Q: The target is a DUF4276 domain-containing protein from Bacillales, with this sequence: MTTRSLKVLIYGEGPTDIGTVDPSGTWDKGCIVKLIERINSNVQLDFISPPRKEEISHIPIIPIRGRKKFRGHGAIINKLVLYGRKKHFNYDLVIYYGDTDKEAGAKNTRLNAKKESEEAYRQAFEAFDFFQVNGIPVIPLRMLESWLLADPNSFAQAFRRHIQLPNDPEYLWGDKHNPSSNYPKHVLKRVLSQLNQVPSNITFCQIVEHMDLETLKRRCPISFSPFINCAQDKIK
The binder is a 115-residue nanobody, which starts as: EVQLVESGGGLVQTGDSLRLSCAASGSTYFRWRIAWFRQAPGKQRELVARVTFSGRTEYADFAKVRFTISRDTAKQTVYLQMSSLRPEDTAVYYCAVDFLGKLYWGQGTQVTVSS
How does the starting design sit on the target?

A: Its placement is uncertain. The model gives no pose firm enough to say which target residues the binder touches. Structures and binding effects alike are computed here, and however plausible they look, none has been measured. Residues are numbered sequentially along each chain. The starting design is the first reference, and a trial replaces it only if its variant is predicted to bind better.

Q: Trial 1 pairs T52M, in CDR2, with F99W, in CDR3. Suppose both were present. Would this become a poorer binder of the target?

A: Yes, a poorer one, by prediction, so the reference stays. Neither position has a dependable placement before or after, so contacts can't explain the result. Both new side chains are larger, and crowding is one possible reason. The pair can't be separated.

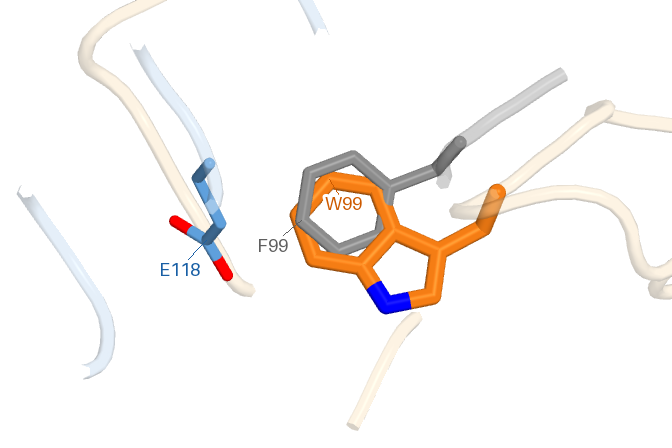
Close-up of F99W near target residue E118, with the old side chain in gray, the new one in orange and the target in blue. Throughout, dashed lines are the polar contacts of just the one model drawn; the text counts only contacts that most of the models share.

Q: Trial 2 makes one substitution in the starting design, F99I. I was wondering whether you might tell me if it makes a weaker binder of the target.

A: Yes, a weaker binder is predicted, and the reference is unchanged. This time the effect belongs to position 99 alone. Isoleucine is greasy like phenylalanine but lacks the aromatic ring, so the ring may matter here. That is an inference, since the pose is still too uncertain to show contacts.

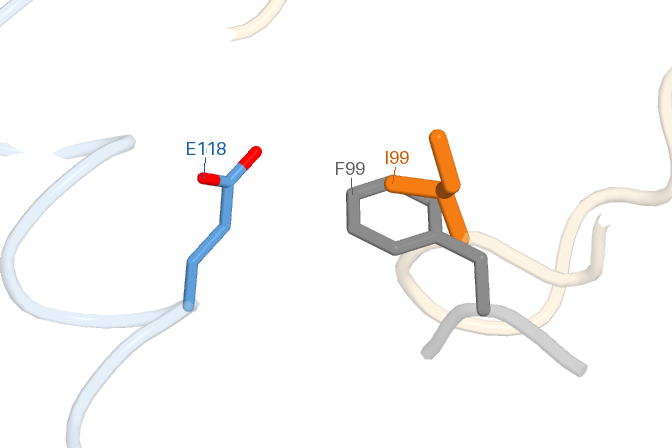
Close-up of F99I, with target residue E118 drawn.

Q: Trial 3 combines R31Q in CDR1 with R56M in CDR2. I'm tempted to drop the pair from the panel. Would that mean missing a better binder?

A: No, drop it; predicted binding declines, and the starting design remains the reference. Both substitutions remove a positive charge, glutamine being polar but neutral and methionine greasy. If these arginines face acidic target residues, losing them would hurt, but without a reliable pose that is only a guess. The two effects can't be told apart.

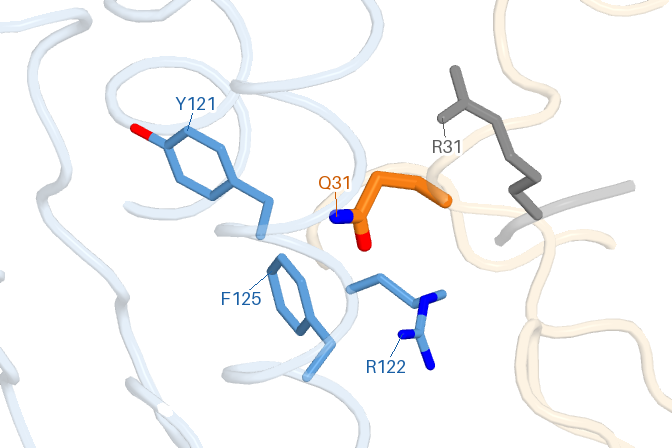
Close-up of R31Q near target residues Y121, R122 and F125, with the old binder laid onto the new pose.

Q: Trial 4 tries F53P in CDR2 and G101N in CDR3. Tell me what they do to affinity for the target.

A: Together they lower it, according to the prediction, and neither is carried forward. Proline replaces an aromatic ring with a small, rigid residue, while asparagine puts a polar side chain where glycine has none. Either could disturb its loop, but the model offers no trustworthy contacts to decide between them.

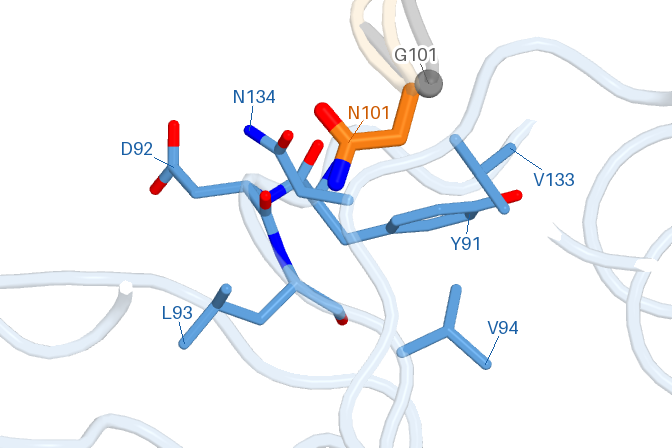
Close-up of G101N, with the old binder laid onto the new pose and target residues Y91, D92, L93, V94, V133 and N134 drawn.

Q: Trial 5 makes three substitutions: T52N in CDR2, plus L100V and G101E in CDR3. Suppose all were present. Would this become a poorer binder?

A: No, about as good as before, by prediction, so the reference stays. Valine is a shorter greasy side chain than leucine, asparagine keeps position 52 polar, and glutamate adds a negative charge at 101. These may each matter little, or they may offset one another. The uncertain pose can't say which.

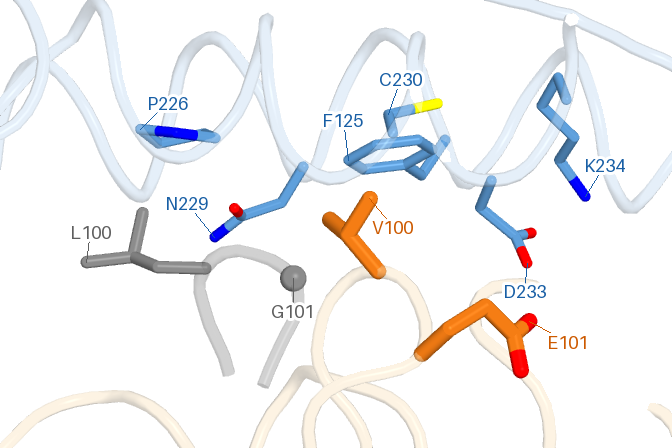
Close-up of L100V and G101E near target residues F125, P226, N229, C230, D233 and K234, with the old binder laid onto the new pose.

Q: Trial 6 is a single substitution in CDR1, R31K. Does it make the binder a weaker one?

A: Not weaker; stronger, in the prediction, so R31K enters the reference. K31 now has a confident placement, resting against the target's R122. Lysine keeps arginine's positive charge in a slimmer side chain. Because R122 is positive too, charge attraction can't explain the gain, and the contact alone leaves the reason open.

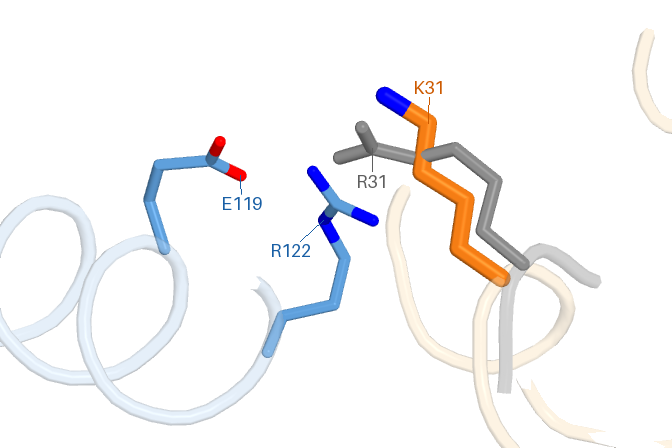
Close-up of R31K near target residues E119 and R122.

Q: Trial 7 adds R33Y in CDR1, with F53D and G55L in CDR2. If I drop this trio, do I miss a better binder?

A: No, drop it; predicted binding falls sharply, and the K31 design remains the reference. There, R33 forms a salt bridge with the target's D129. F53 lies against F125, E126 and D129, and its backbone hydrogen-bonds to D129, while G55 only grazes R65. With the trio, the confident placement disappears. A likely reason is charge: tyrosine can't replace the salt bridge, and D53 would bring a negative charge towards E126 and D129. The share due to each substitution is unknown.

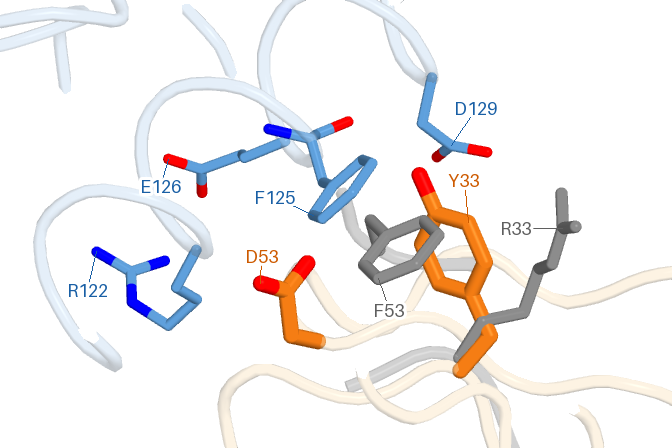
Close-up of R33Y and F53D, with the variant laid onto the earlier pose and target residues R122, F125, E126 and D129 drawn.

Q: Trial 8 places F53W and S54D side by side in CDR2. What do they do to affinity for the target?

A: They lower it greatly, by prediction, and the reference stands. S54 makes only light contact with the target's I64, E126, D129 and F130, whereas F53 packs closely on its neighbours. Neither new residue is placed confidently. Tryptophan is still aromatic, so its extra bulk may be the trouble at 53, but D54 arrives with it and the blame can't be assigned.

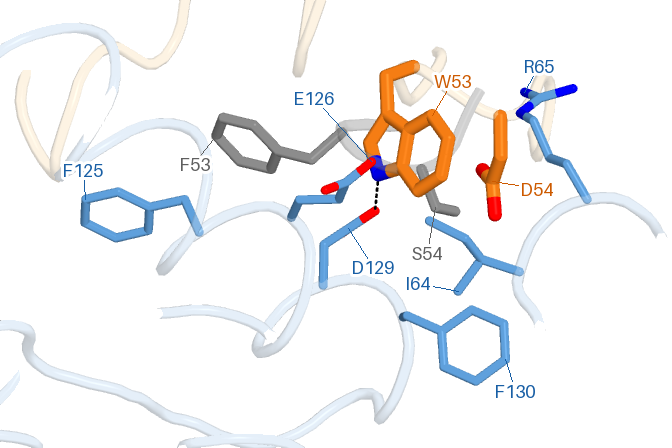
Close-up of F53W and S54D near target residues I64, R65, F125, E126, D129 and F130.

Q: Trial 9 changes F30S in CDR1 and F99Y in CDR3. Suppose both were present. Would this become a poorer binder?

A: No, a better one, by prediction, and both join the reference. F99 already packs against the target's E118; Y99 keeps that packing and adds a hydrogen bond to the same residue. The tyrosine hydroxyl plausibly helps, since it gives the ring a polar group beside an acid. Position 30 has no steady contact before or after, so any contribution from S30 is unclear.

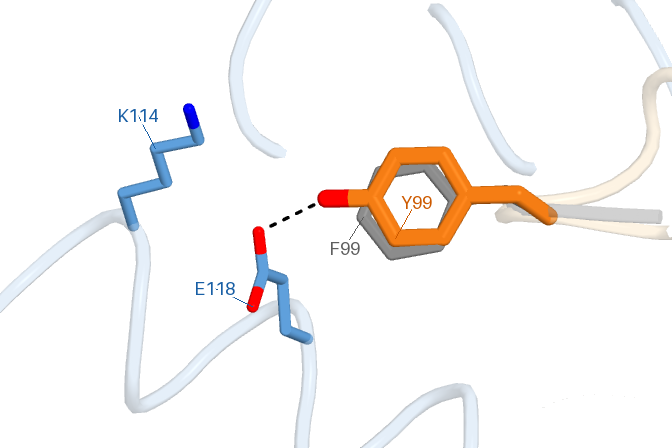
Close-up of F99Y near target residues K114 and E118.

Q: Trial 10 introduces I34R in CDR1 and G55D in CDR2. Is the result a weaker binder?

A: Not weaker; stronger, in the prediction, and both are carried forward. Neither position holds a steady target contact before or after. The changes appear elsewhere, all at the target's D129: R33 and T52 now pack on it, and R56 forms a salt bridge with it. Any benefit is therefore probably indirect, and the contacts don't show how the substitutions bring it about.

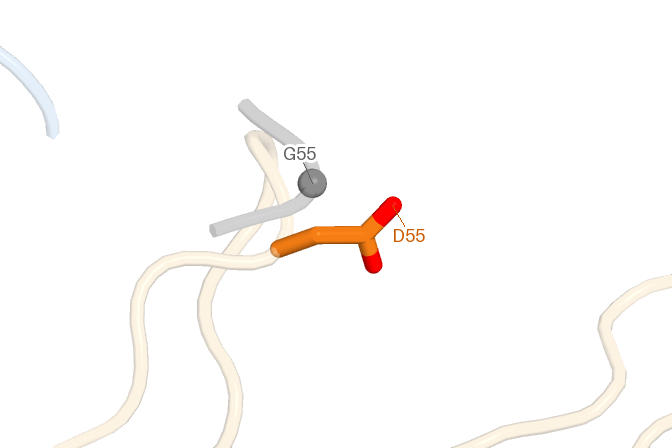
Close-up of G55D, with no target residue close enough to be drawn.

Q: Trial 11 brings F53Y in CDR2 and L103R in CDR3. Should I drop the pair, or would that miss a better binder?

A: Keep it; it is predicted to bind better, and both substitutions enter the reference. Y53 still packs on the target's F125, E126 and D129, though the backbone hydrogen bond to D129 is gone. R103, like L103, has no steady contact, and L100 loses its packing on Y121. The contacts don't account for the gain; they show only that tyrosine preserves the aromatic packing at 53.

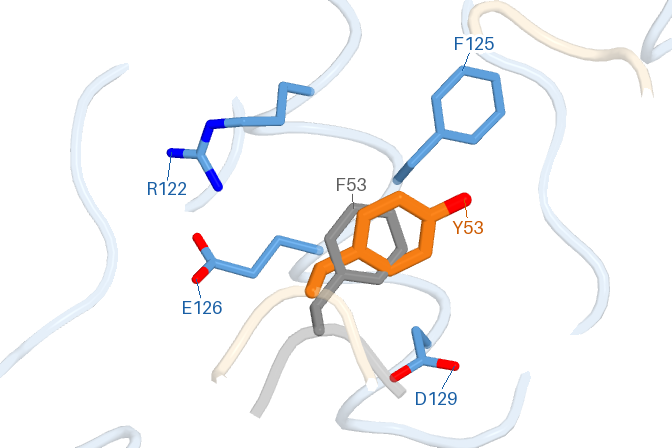
Close-up of F53Y near target residues R122, F125, E126 and D129.

Q: Trial 12 revisits CDR2 with Y53G and D55N. Tell me what they do to affinity for the target.

A: They lower it, by prediction, so Y53 and D55 stay. G53 just grazes E126 and D129 and loses F125 altogether, which fits the removal of a whole aromatic side chain. Position 55 touches R65 only lightly with either residue. L100 regains Y121, evidently not enough to compensate. Lost packing at 53 is the likelier cause, though the pair was tested together.

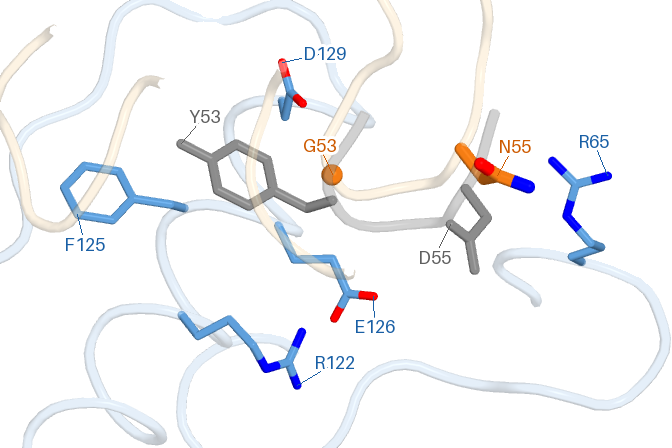
Close-up of Y53G and D55N near target residues R65, R122, F125, E126 and D129.

Q: Trial 13 combines Y53V in CDR2 with Y99H and L100Y in CDR3. Suppose all three were present. Would this become a poorer binder?

A: Yes, a much poorer one, by prediction, and the reference is unchanged. V53 packs only on E126, although its backbone hydrogen-bonds to D129. H99 loses both the packing and the hydrogen bond at E118. Y100 actually touches more of the target than L100 did, adding Y121 and F125 to E118 and P226. Elsewhere, K31 leaves R122 and G101 loses its backbone link to C230. New contacts from Y29, S30 and D55 don't rescue the prediction. Lost tyrosine contacts at 53 and 99 may explain much of it, but the trio can't be untangled.

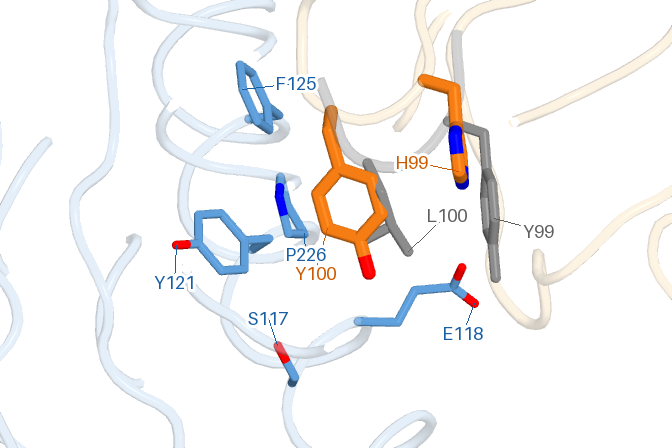
Close-up of Y99H and L100Y near target residues S117, E118, Y121, F125 and P226.

Q: Trial 14 puts arginine at two positions, S54R in CDR2 and L100R in CDR3. Is this a weaker binder?

A: Yes, a far weaker one, by prediction, so neither is kept. In the reference, the backbone of S54 hydrogen-bonds to the target's R65, and L100 packs on E118 and P226. Both arginines lose a confident placement. R54 would bring positive charge towards R65, and R100 gives up a compact greasy side chain; either could hurt, and the trial doesn't separate them.

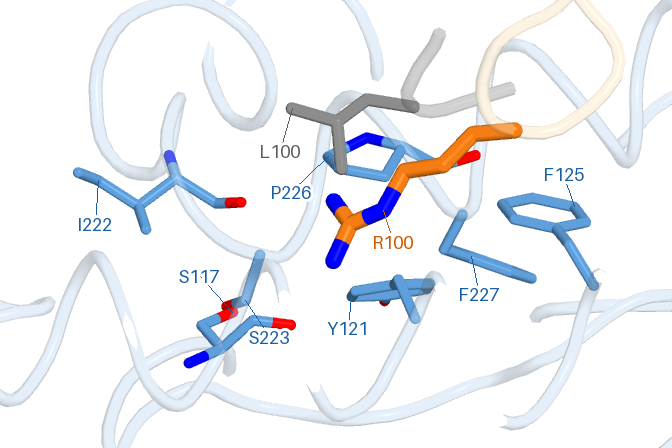
Close-up of L100R, with the variant laid onto the earlier pose and target residues S117, Y121, F125, I222, S223, P226 and F227 drawn.

Q: Trial 15 makes three CDR2 substitutions: T52S, S54D and E58T. If I drop them, do I miss a better binder?

A: Yes, keep them; predicted binding improves, and all three join the reference. S52 hydrogen-bonds to D129, where T52 only packed. D54 packs on I64 and R65, and its negative charge suits R65, though it also sits near the like charge of D129. Position 58 has no steady contact either way. L100 regains Y121, while K31 loses R122 and W32 loses F125. The new contacts at 52 and 54 plausibly outweigh those losses, but their separate shares are unknown.

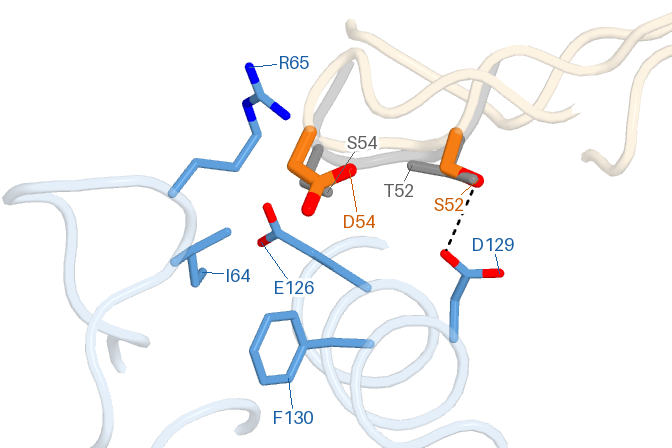
Close-up of T52S and S54D near target residues I64, R65, E126, D129 and F130.

Q: Trial 16 tests R33Y in CDR1 with Y99F in CDR3. What do they do to affinity for the target?

A: They lower it greatly, by prediction, and the reference keeps R33 and Y99. Y33 only brushes D129, where R33 packs and forms a salt bridge. F99 touches E118 lightly and no longer hydrogen-bonds to it. The losses fit the chemistry: tyrosine lacks arginine's charge, and phenylalanine lacks tyrosine's hydroxyl. L100 also leaves Y121. D54 no longer crowds D129 with like charge, but that relief doesn't offset the rest.

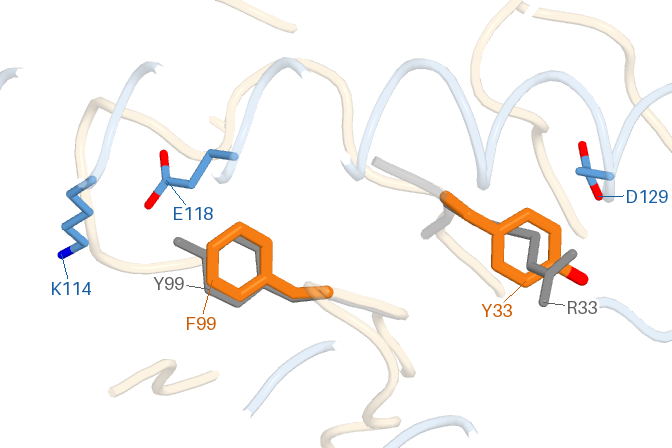
Close-up of R33Y and Y99F near target residues K114, E118 and D129.

Q: Trial 17 changes S52A and D54N, both in CDR2. Suppose they were present. Would this become a poorer binder?

A: Yes, a poorer one, by prediction, so the reference stands. A52 has no hydroxyl and merely grazes D129, losing the hydrogen bond. N54 still packs on I64, and its backbone hydrogen-bonds to R65, but it gives up the charge that suits R65. Neutral asparagine should also ease the repulsion from D129, so the lost interactions probably matter more.

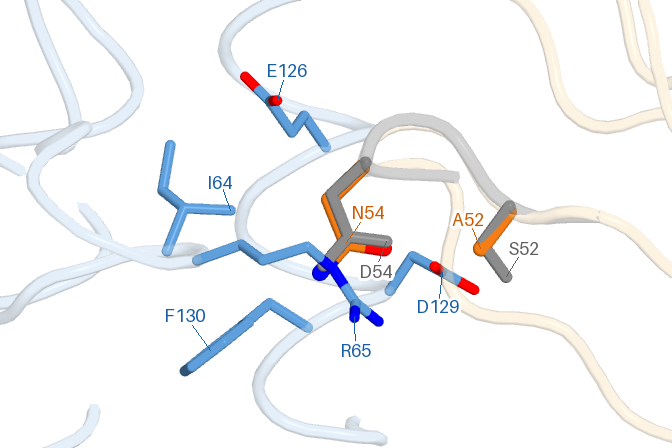
Close-up of S52A and D54N near target residues I64, R65, E126, D129 and F130.

Q: Which design is the overall best, and how does it sit?

A: It is the reference set in trial 15, predicted to bind far better than the start. It carries F30S, R31K, I34R, T52S, F53Y, S54D, G55D, E58T, F99Y and L103R, and its modelled interface is confident. Its sequence is: EVQLVESGGGLVQTGDSLRLSCAASGSTYSKWRRAWFRQAPGKQRELVARVSYDDRTTYADFAKVRFTISRDTAKQTVYLQMSSLRPEDTAVYYCAVDYLGKRYWGQGTQVTVSS

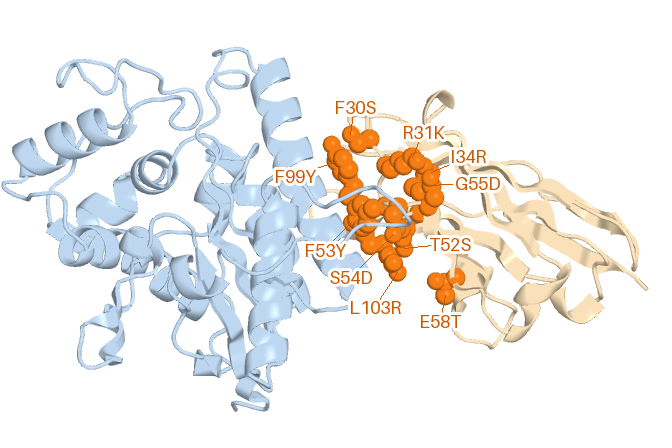
The whole final complex, with the target in pale blue, the binder in pale orange and the side chains that differ from the start as orange spheres.

Q: So what does this target want from a binder?

A: The predictions favor positive charge facing the target's D129. R33 and R56 both form salt bridges there, and each trial that removed either arginine fared worse, always alongside other substitutions. S52 adds a hydrogen bond to D129, so a small hydroxyl side chain suits that position.

Position 53 favors a phenylalanine or tyrosine ring, which packs against F125, E126 and D129. Proline, aspartate, glycine, valine and the larger tryptophan all appeared in poorer combinations. Position 99 favors tyrosine, whose ring and hydroxyl both engage E118; isoleucine, tested alone in the starting design, was worse.

At 54, aspartate suits R65 despite its closeness to D129, but it succeeded beside S52 and failed beside W53, so its value depends on context. L100 offers compact, greasy packing on E118, Y121 and P226. Arginine and tyrosine there came in much poorer combinations, while valine came in a neutral one. G101 links backbone to backbone with C230, and S27 hydrogen-bonds to K114.

What to avoid, then, is losing the arginines that face D129, stripping the ring from 53 or 99, or placing arginine at 54 near R65. The gains that came with changes at 30, 34, 55, 58 and 103 are less instructive, because those residues make little or no steady contact. R31K did help on its own, but its contacts don't say why.